# Substitutions in a helical minibinder against a bacterial lysozyme

The target was a bacterial lysozyme, with the sequence: MTNNLTIDDAGRAFITHEEGEVLHEYKCAAGVDTIGVGHTQGVFDGEVITESQSQAFLSADLSHFEAAVNRMVTVPLNQHQFNALVSFAFNLGEGALQKSSLLKLINANVKDPAELTAHFTMWDNVNGKPNASILARRNREAALFLSN

The starting minibinder, of 93 residues, had the sequence: MSAEDERRRDELLAELAAAYNAVGLPLTEEELQRYRERGRLSPEAARRAQLAMKEKWDRMKAEGASAEEREEFFARLRRLRDAMRRYERFVSQ

Backbone model:
């Protein structure tokens, strides 16, 4: 079974809030030209955009992660679950989701809220150290996944 | 939509098209129709336009464009951003 979902407006809003949105070019911590919601491809010094452009870039950037989640998850997802997993993969990379125990539990149809939450929240490190902000994001993603 | 609203939309769309022309990226018929129907470009068209603008900027720098030429490019880019914002606000009301 293969899911065929796309992120909806609520999912883009969720990711926008988690990542932040900046409508003018800036250098991220790694020194890369960045604009919008973590968008780096095609960005140039002094660039300015509208919120509509920022969201268009986000939708285009998300398509890879949408495809990855639809392919990796072999059980039916609802929209909230899909949005949470896309947010997770967007933040951590497709490879992190692919090798995660979280994905294994989901594909085994594990429904236990505490078990699912624990496997979201284990992904709380930045540069090898626990990070409270990232942990809080993982909890919000777990809550989104478990909501209805 | 009233006839007054249609005239205002067409005025704003003409201003938007002119702003695209000023940065050297004239809208195609399909893109104009998309703006008319949906109020914005598709995500893929928006990304293509961004890349085309970056290519123009990179070329200007490589060819040794003067400070005045570079400032004019960014002024045109800001005018395009503003024309887009005006159109988007109109269609969203």
């Amino acid at each position: 079974m293969t899911n065929n979902l796309t992120i909806d407006d609520a999912g883009r809003a969720f990711i926008t809030h988690e990542e932040g949105e900046v409508l003018h070019e800036y250098k991220c911590a790694a020194g890369v030209d960045t604009i919008g919601v973590g968008h780096t491809q095609g960005v140039f010094d002094g660039e300015v955009i509208t919120e509509s452009q920022s969201q268009a870039f986000l939708s285009a950037d998300l398509s890879h992660f949408e495809a990855a989640v639809n392919r990796m998850v072999t059980v039916p997802l609802n929209q909230h679950q899909f949005n949470a997993l896309v947010s997770f993969a967007f933040n951590l990379g497709e490879g992190a989701l692919q090798k995660s125990s979280l994905l294994k539990l989901i594909n085994a149809n594990v429904k236990d809220p505490a078990e699912l939450t624990a496997h979201f929240t284990m992904w709380d490190n930045v540069n090898g150290k626990p990070n409270a902000s990232i942990l809080a994001r993982r909890n919000r993603e777990a809550a989104l996944f478990l909501s209805n | 939509m009233s006839a007054e609203d249609e005239r205002r939309r067409d005025e704003l769309l003409a201003e938007l098209a002119a702003a695209y022309n000023a940065v050297g990226l004239p809208l195609t018929e399909e893109e104009l129709q998309r703006y008319r129907e949906r109020g914005r470009l598709s995500p893929e068209a928006a990304r293509r336009a961004q890349l085309a603008m970056k290519e123009k900027w990179d070329r200007m720098k490589a060819e040794g464009a003067s400070a005045e030429e570079r400032e004019e490019f960014f002024a045109r880019l800001r005018r395009l951003r503003d024309a887009m914002r005006r159109y988007e606000r109109f269609v969203s009301q």

All structures and binding effects described here were computed, not measured.

## E88S

The starting sequence served as the first template, meaning the best design so far. E88S shortened binder Glu88 in helix 4, which packed against and hydrogen-bonded to target Ser52. Predicted binding became far worse, and no reliable complex was obtained. Serine was probably too short to reach the same partner.

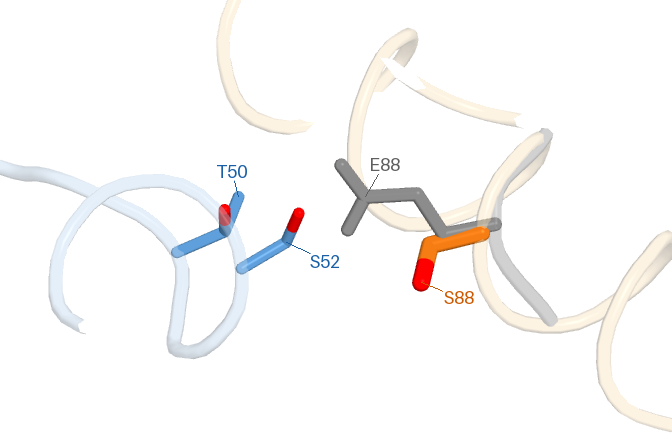
E88S laid onto the template's pose near target Thr50 and Ser52, with the old side chain gray, the new one orange and target residues blue. These views use one predicted model apiece and draw its polar contacts as dashes; some don't hold up in repeat predictions, and the text doesn't count them.

## A46G

Binder Ala46 in helix 3 grazed target Ala56 and Phe57. Modelled affinity after A46G stood far below that of the template. The binder could not be placed with confidence, perhaps because glycine both removed a methyl group from the interface and destabilized the helix.

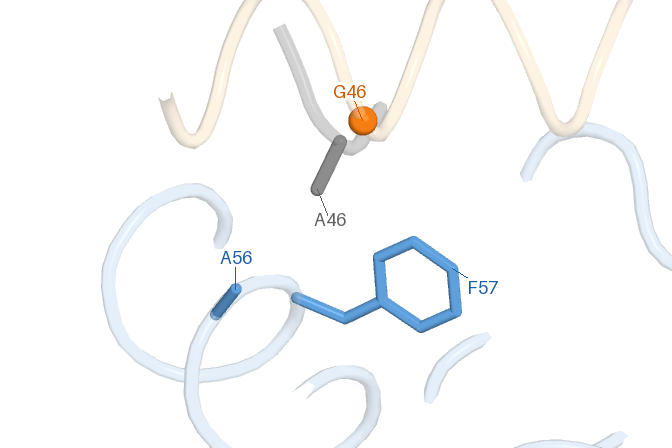
A46G beside target Ala56 and Phe57.

## K54E+R85G

Binder Lys54 in helix 3 lay against target Gly42 and Phe44, while Arg85 in helix 4 brushed target Thr50. Relative to the template, K54E+R85G was predicted to strongly disfavor complex formation, leaving no dependable pose. Glutamate may have been repelled by the target loop carrying Asp45 and Glu47, or glycine may have loosened helix 4.

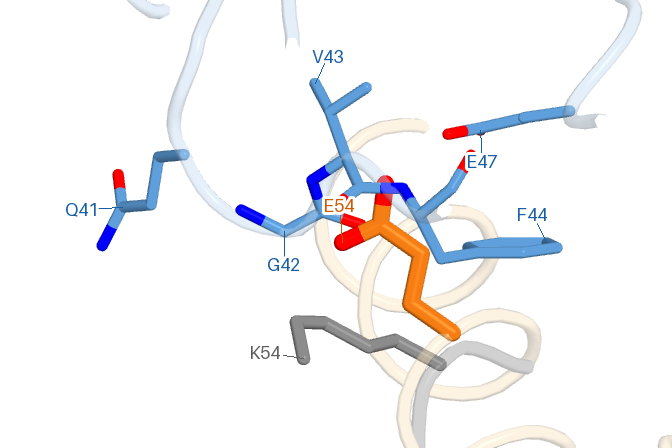
K54E on the template's pose, near target Gly42, Phe44 and Glu47.

## R40E+L77V

Arg40, in a binder loop, made marginal contact with target Ser52, and Leu77 in helix 4 rested on target Phe44. Introducing R40E+L77V sharply lowered computed binding, and the pose became uncertain. Valine, shorter and less suited to helices, may have supported Phe44 poorly, although neither substitution was tested alone.

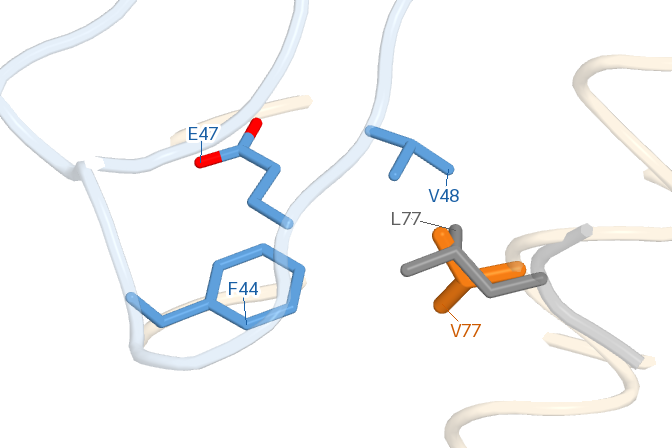
L77V near target Phe44, Glu47 and Val48.

## Q50M+R81L

Binder Gln50 in helix 3 hydrogen-bonded to target His39 and Glu47 and also packed against Gly42 and Phe57. Binder Arg81 in helix 4 lay along target Val48, Ile49 and Thr50. With Q50M+R81L, predicted binding was much worse, and no convincing complex emerged. Methionine's inability to reproduce the amide hydrogen bonds and leucine's shorter reach were both plausible causes.

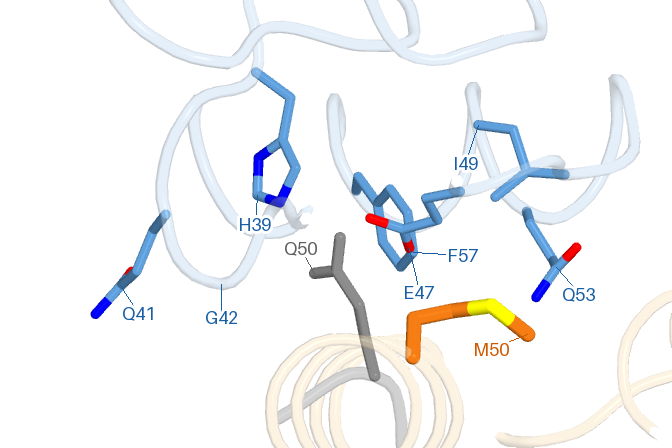
Q50M on the template's pose, among target His39, Gly42, Glu47 and Phe57.

## M53L+R85E

Binder Met53 in helix 3 packed against target Phe44, and binder Arg85 only skimmed target Thr50. Predicted affinity after M53L+R85E stood above that of the template, and this design replaced it. Leu53 kept the Phe44 contact, while Glu85 settled against Thr50. The gain could have come from that closer fit or from the lower flexibility of leucine.

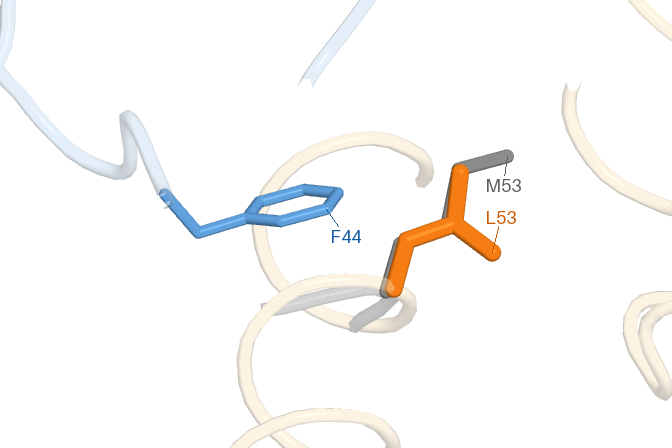
M53L against target Phe44.

## R40D

Binder Arg40 sat in its loop at the fringe of target Ser52. In the model, R40D favored complex formation and was carried forward. Asp40 itself still made little contact, but binder Glu88 gained a hydrogen bond to target Thr50, and binder Pro43 lost its packing against target Ala56. The benefit therefore seemed indirect, perhaps reflecting a small shift in how the binder sat.

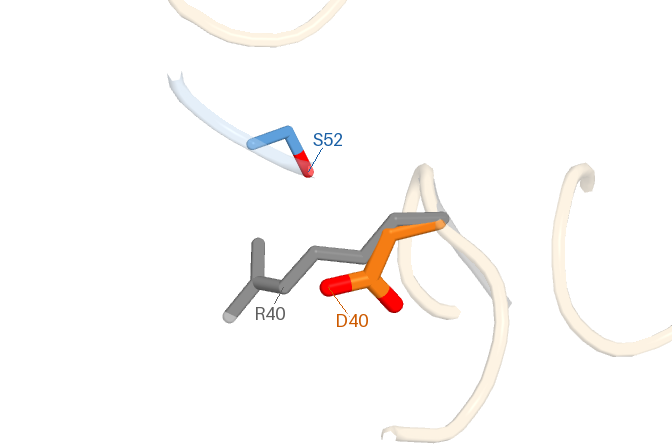
R40D near target Ser52.

## P43Y+L51S

In binder helix 3, Pro43 rested on target Ser59 and Ala60, and Leu51 lightly touched target Gly42. Introducing P43Y+L51S lowered predicted binding. Tyr43 packed against target Ala56, Phe57 and Ala60, whereas Ser51 had no stable partner. Binder Arg47 moved from target Ala60 to Gln41, Gln50 lost its hydrogen bond to target His39, and binder Phe73 left target Phe44. The bulky tyrosine may have displaced the helix.

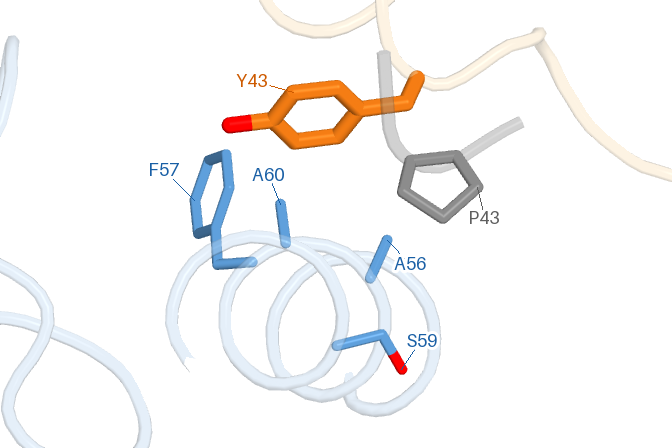
P43Y beside target Ala56, Phe57, Ser59 and Ala60.

## R78P

Binder Arg78 in helix 4 scarcely contacted target Val48. For R78P, modelled binding became far worse, with no reliable placement. Proline lacks a backbone amide hydrogen and probably distorted the helix between the interface residues Leu77 and Arg81.

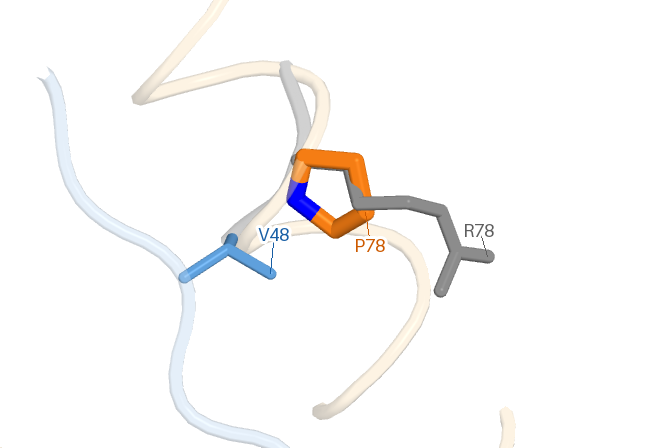
R78P near target Val48.

## K61Q+R81Y

Binder Lys61 in helix 3 formed a salt bridge with target Asp45, and binder Arg81 spanned target Val48 to Thr50. Computed affinity after K61Q+R81Y fell far below that of the template, and the complex was poorly defined. Glutamine removed the charge needed for the salt bridge, and a rigid tyrosine ring may have fitted the target loop less well than flexible arginine.

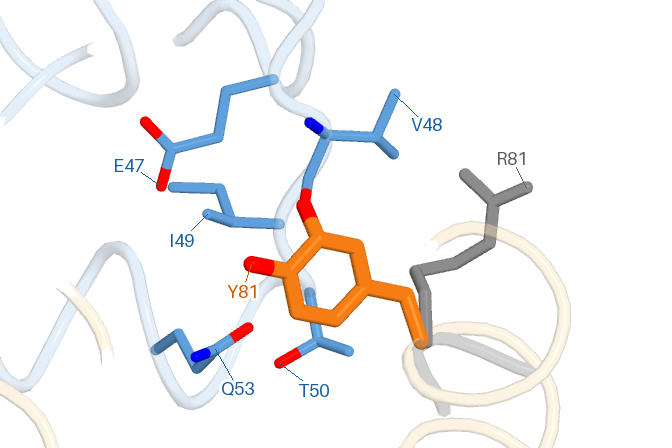
R81Y alongside target Val48, Ile49 and Thr50.

## R81L

This design changed only binder Arg81, which lay across target Val48, Ile49 and Thr50. R81L was predicted to strongly disfavor complex formation and gave no trustworthy pose. A short hydrophobic side chain apparently could not replace the length or charge of arginine. Losing Arg81 might thus have accounted for both earlier paired results, leaving the effects of Q50M and K61Q unresolved.

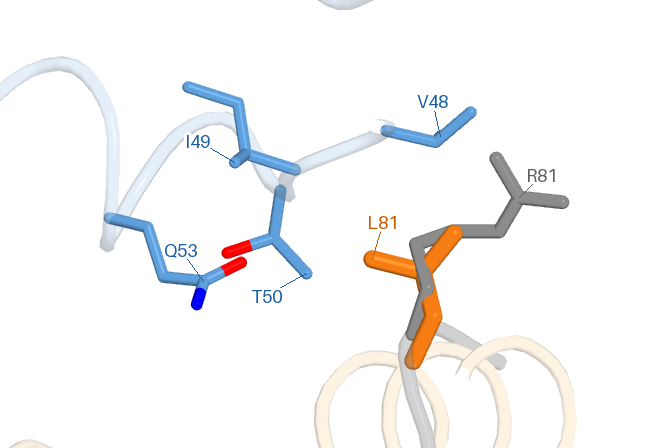
R81L alongside target Val48, Ile49, Thr50 and Gln53.

## R47V+W57V

In binder helix 3, Arg47 packed against target Ala60 and formed a salt bridge with Asp61. Binder Trp57 covered target Phe44 and Asp45, hydrogen-bonding to the latter. Introducing R47V+W57V raised predicted binding, and the design became the template.

Val47 only grazed target Phe57 and Ala60, while Val57 retained packing against Phe44. Binder Lys61, Phe73 and Leu77 lost their contacts with target Asp45, Phe44 and Val48, respectively. These losses did not explain the improvement, but they suggested that the salt bridges were dispensable.

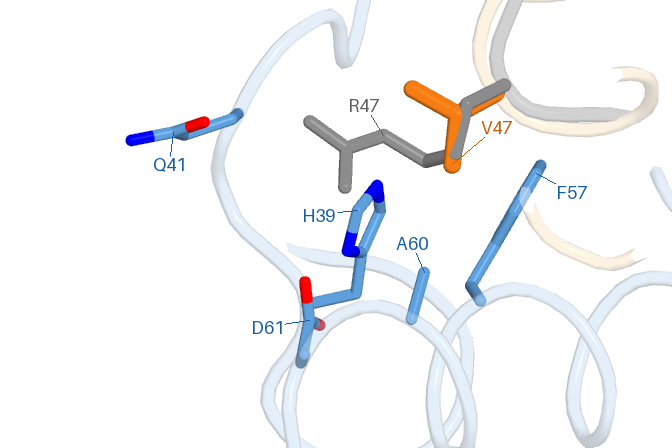
R47V near target Phe57, Ala60 and Asp61.

## L53M+L77F

Binder Leu53 and Leu77 met target Phe44 from helices 3 and 4. With L53M+L77F, predicted binding stayed about where it was, and the template was kept. Both new side chains packed against Phe44, although binder Phe74 lost contact with target Gly46. The site appeared to accept other large hydrophobic residues without benefiting from them.

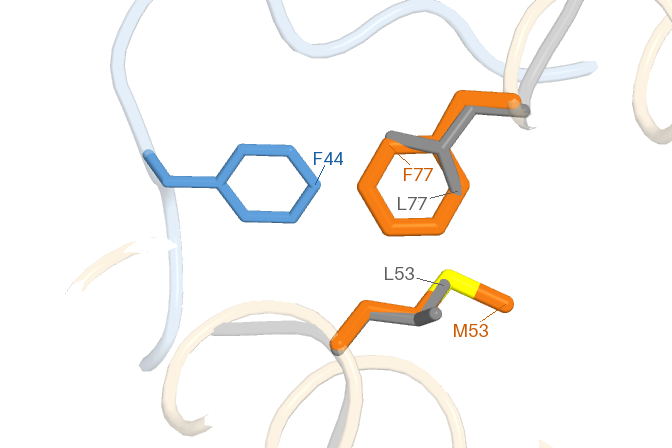
L53M+L77F around target Phe44.

## Q50V+M84Q

Binder Gln50 hydrogen-bonded to target His39 and Glu47, and Met84 in helix 4 lay against target Thr50 and Gln53. Expected affinity after Q50V+M84Q stood far below that of the template, with no well-defined complex. Valine could not supply those hydrogen bonds, a likely cost, but the more polar residue at position 84 may also have contributed.

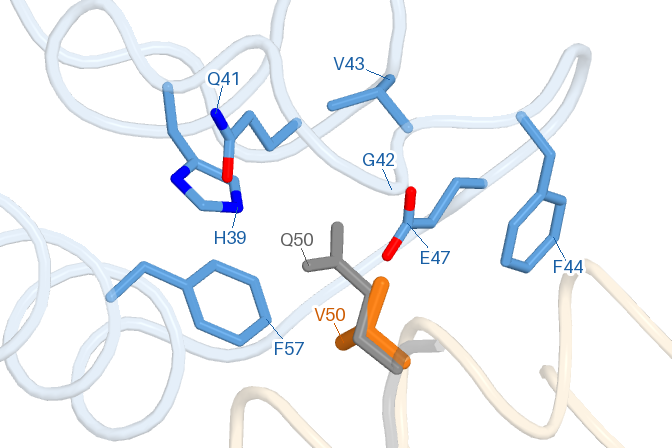
Q50V on the template's pose, among target His39, Gly42, Glu47 and Phe57.

## L51F+L53F

Binder Leu51 just reached target Gly42, and binder Leu53 contacted target Phe44. In the model, L51F+L53F left complex formation essentially unaffected and was not retained. Phe51 packed against target Gln41 and Gly42, and Phe53 stayed on Phe44. The added aromatic surface seemed to offer no net advantage.

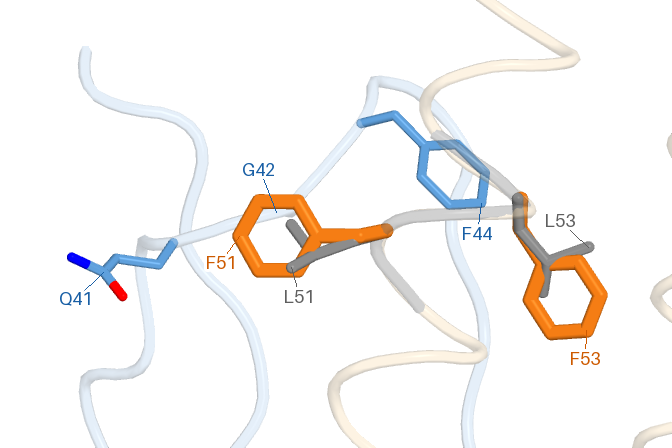
L51F+L53F beside target Gln41, Gly42 and Phe44.

## V47W+E85H

Binder Val47 brushed target Phe57 and Ala60, while binder Glu85 rested on target Thr50. Introducing V47W+E85H lowered computed binding. Trp47 packed against target Gln41, and His85 made only slight contact with Thr50. Binder Glu88 gained a hydrogen bond to target Ser52, but Pro43 left target Ser59 and Ala60, and Gln50 lost its bond to target His39. As with Tyr43, a large ring may have pushed this end of helix 3 out of position.

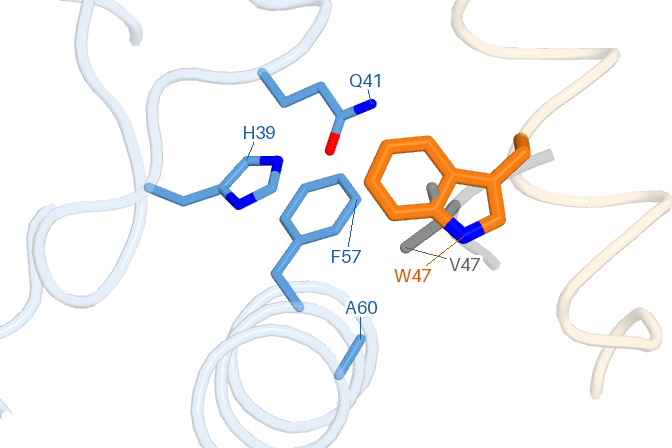
V47W near target His39, Gln41, Phe57 and Ala60.

## The final design: R40D+R47V+M53L+W57V+R85E

The best design was predicted to bind far better than the starting one, with a confidently modelled interface. Its sequence was: MSAEDERRRDELLAELAAAYNAVGLPLTEEELQRYRERGDLSPEAAVRAQLALKEKVDRMKAEGASAEEREEFFARLRRLRDAMERYERFVSQ

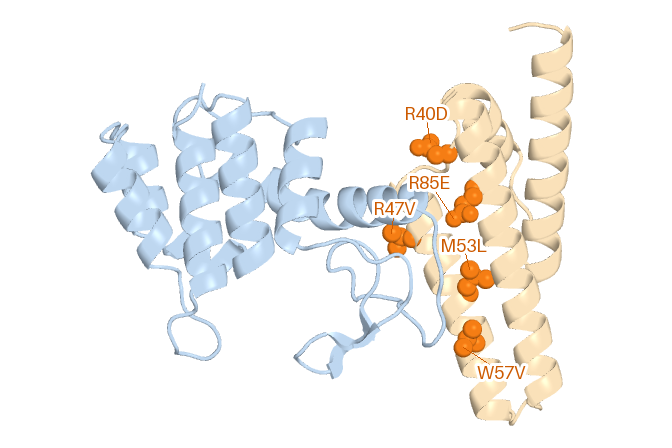
The final complex, with the target pale blue, the binder pale orange and side chains that differ from the start as orange spheres.

The predictions favored a hydrophobic cradle for target Phe44, formed by binder Leu53, Val57, Phe74 and Leu77 and flanked by Lys54. Position 53 accepted leucine, methionine or phenylalanine, and position 77 accepted leucine or phenylalanine. Nearby, the favored designs kept the Gln50 amide for target His39 and Glu47, although it was never substituted alone. Compact Pro43 and Ala46 fitted against the target helix bearing Phe57, Ser59 and Ala60.

Along helix 4, the models favored the long Arg81 across target Val48 to Thr50, and Glu88 within reach of target Thr50 and Ser52. Single substitutions supported both preferences. Binder Met84 and Glu85 completed the packing around Thr50, and aspartate was preferred to arginine at loop position 40.

The predictions argued against glycine or proline within the contacting helices and against shortening Arg81 or Glu88. Less certainly, because the evidence came from paired substitutions, they also disfavored large aromatic residues at positions 43 and 47, an acidic residue at 54 and valine at 77.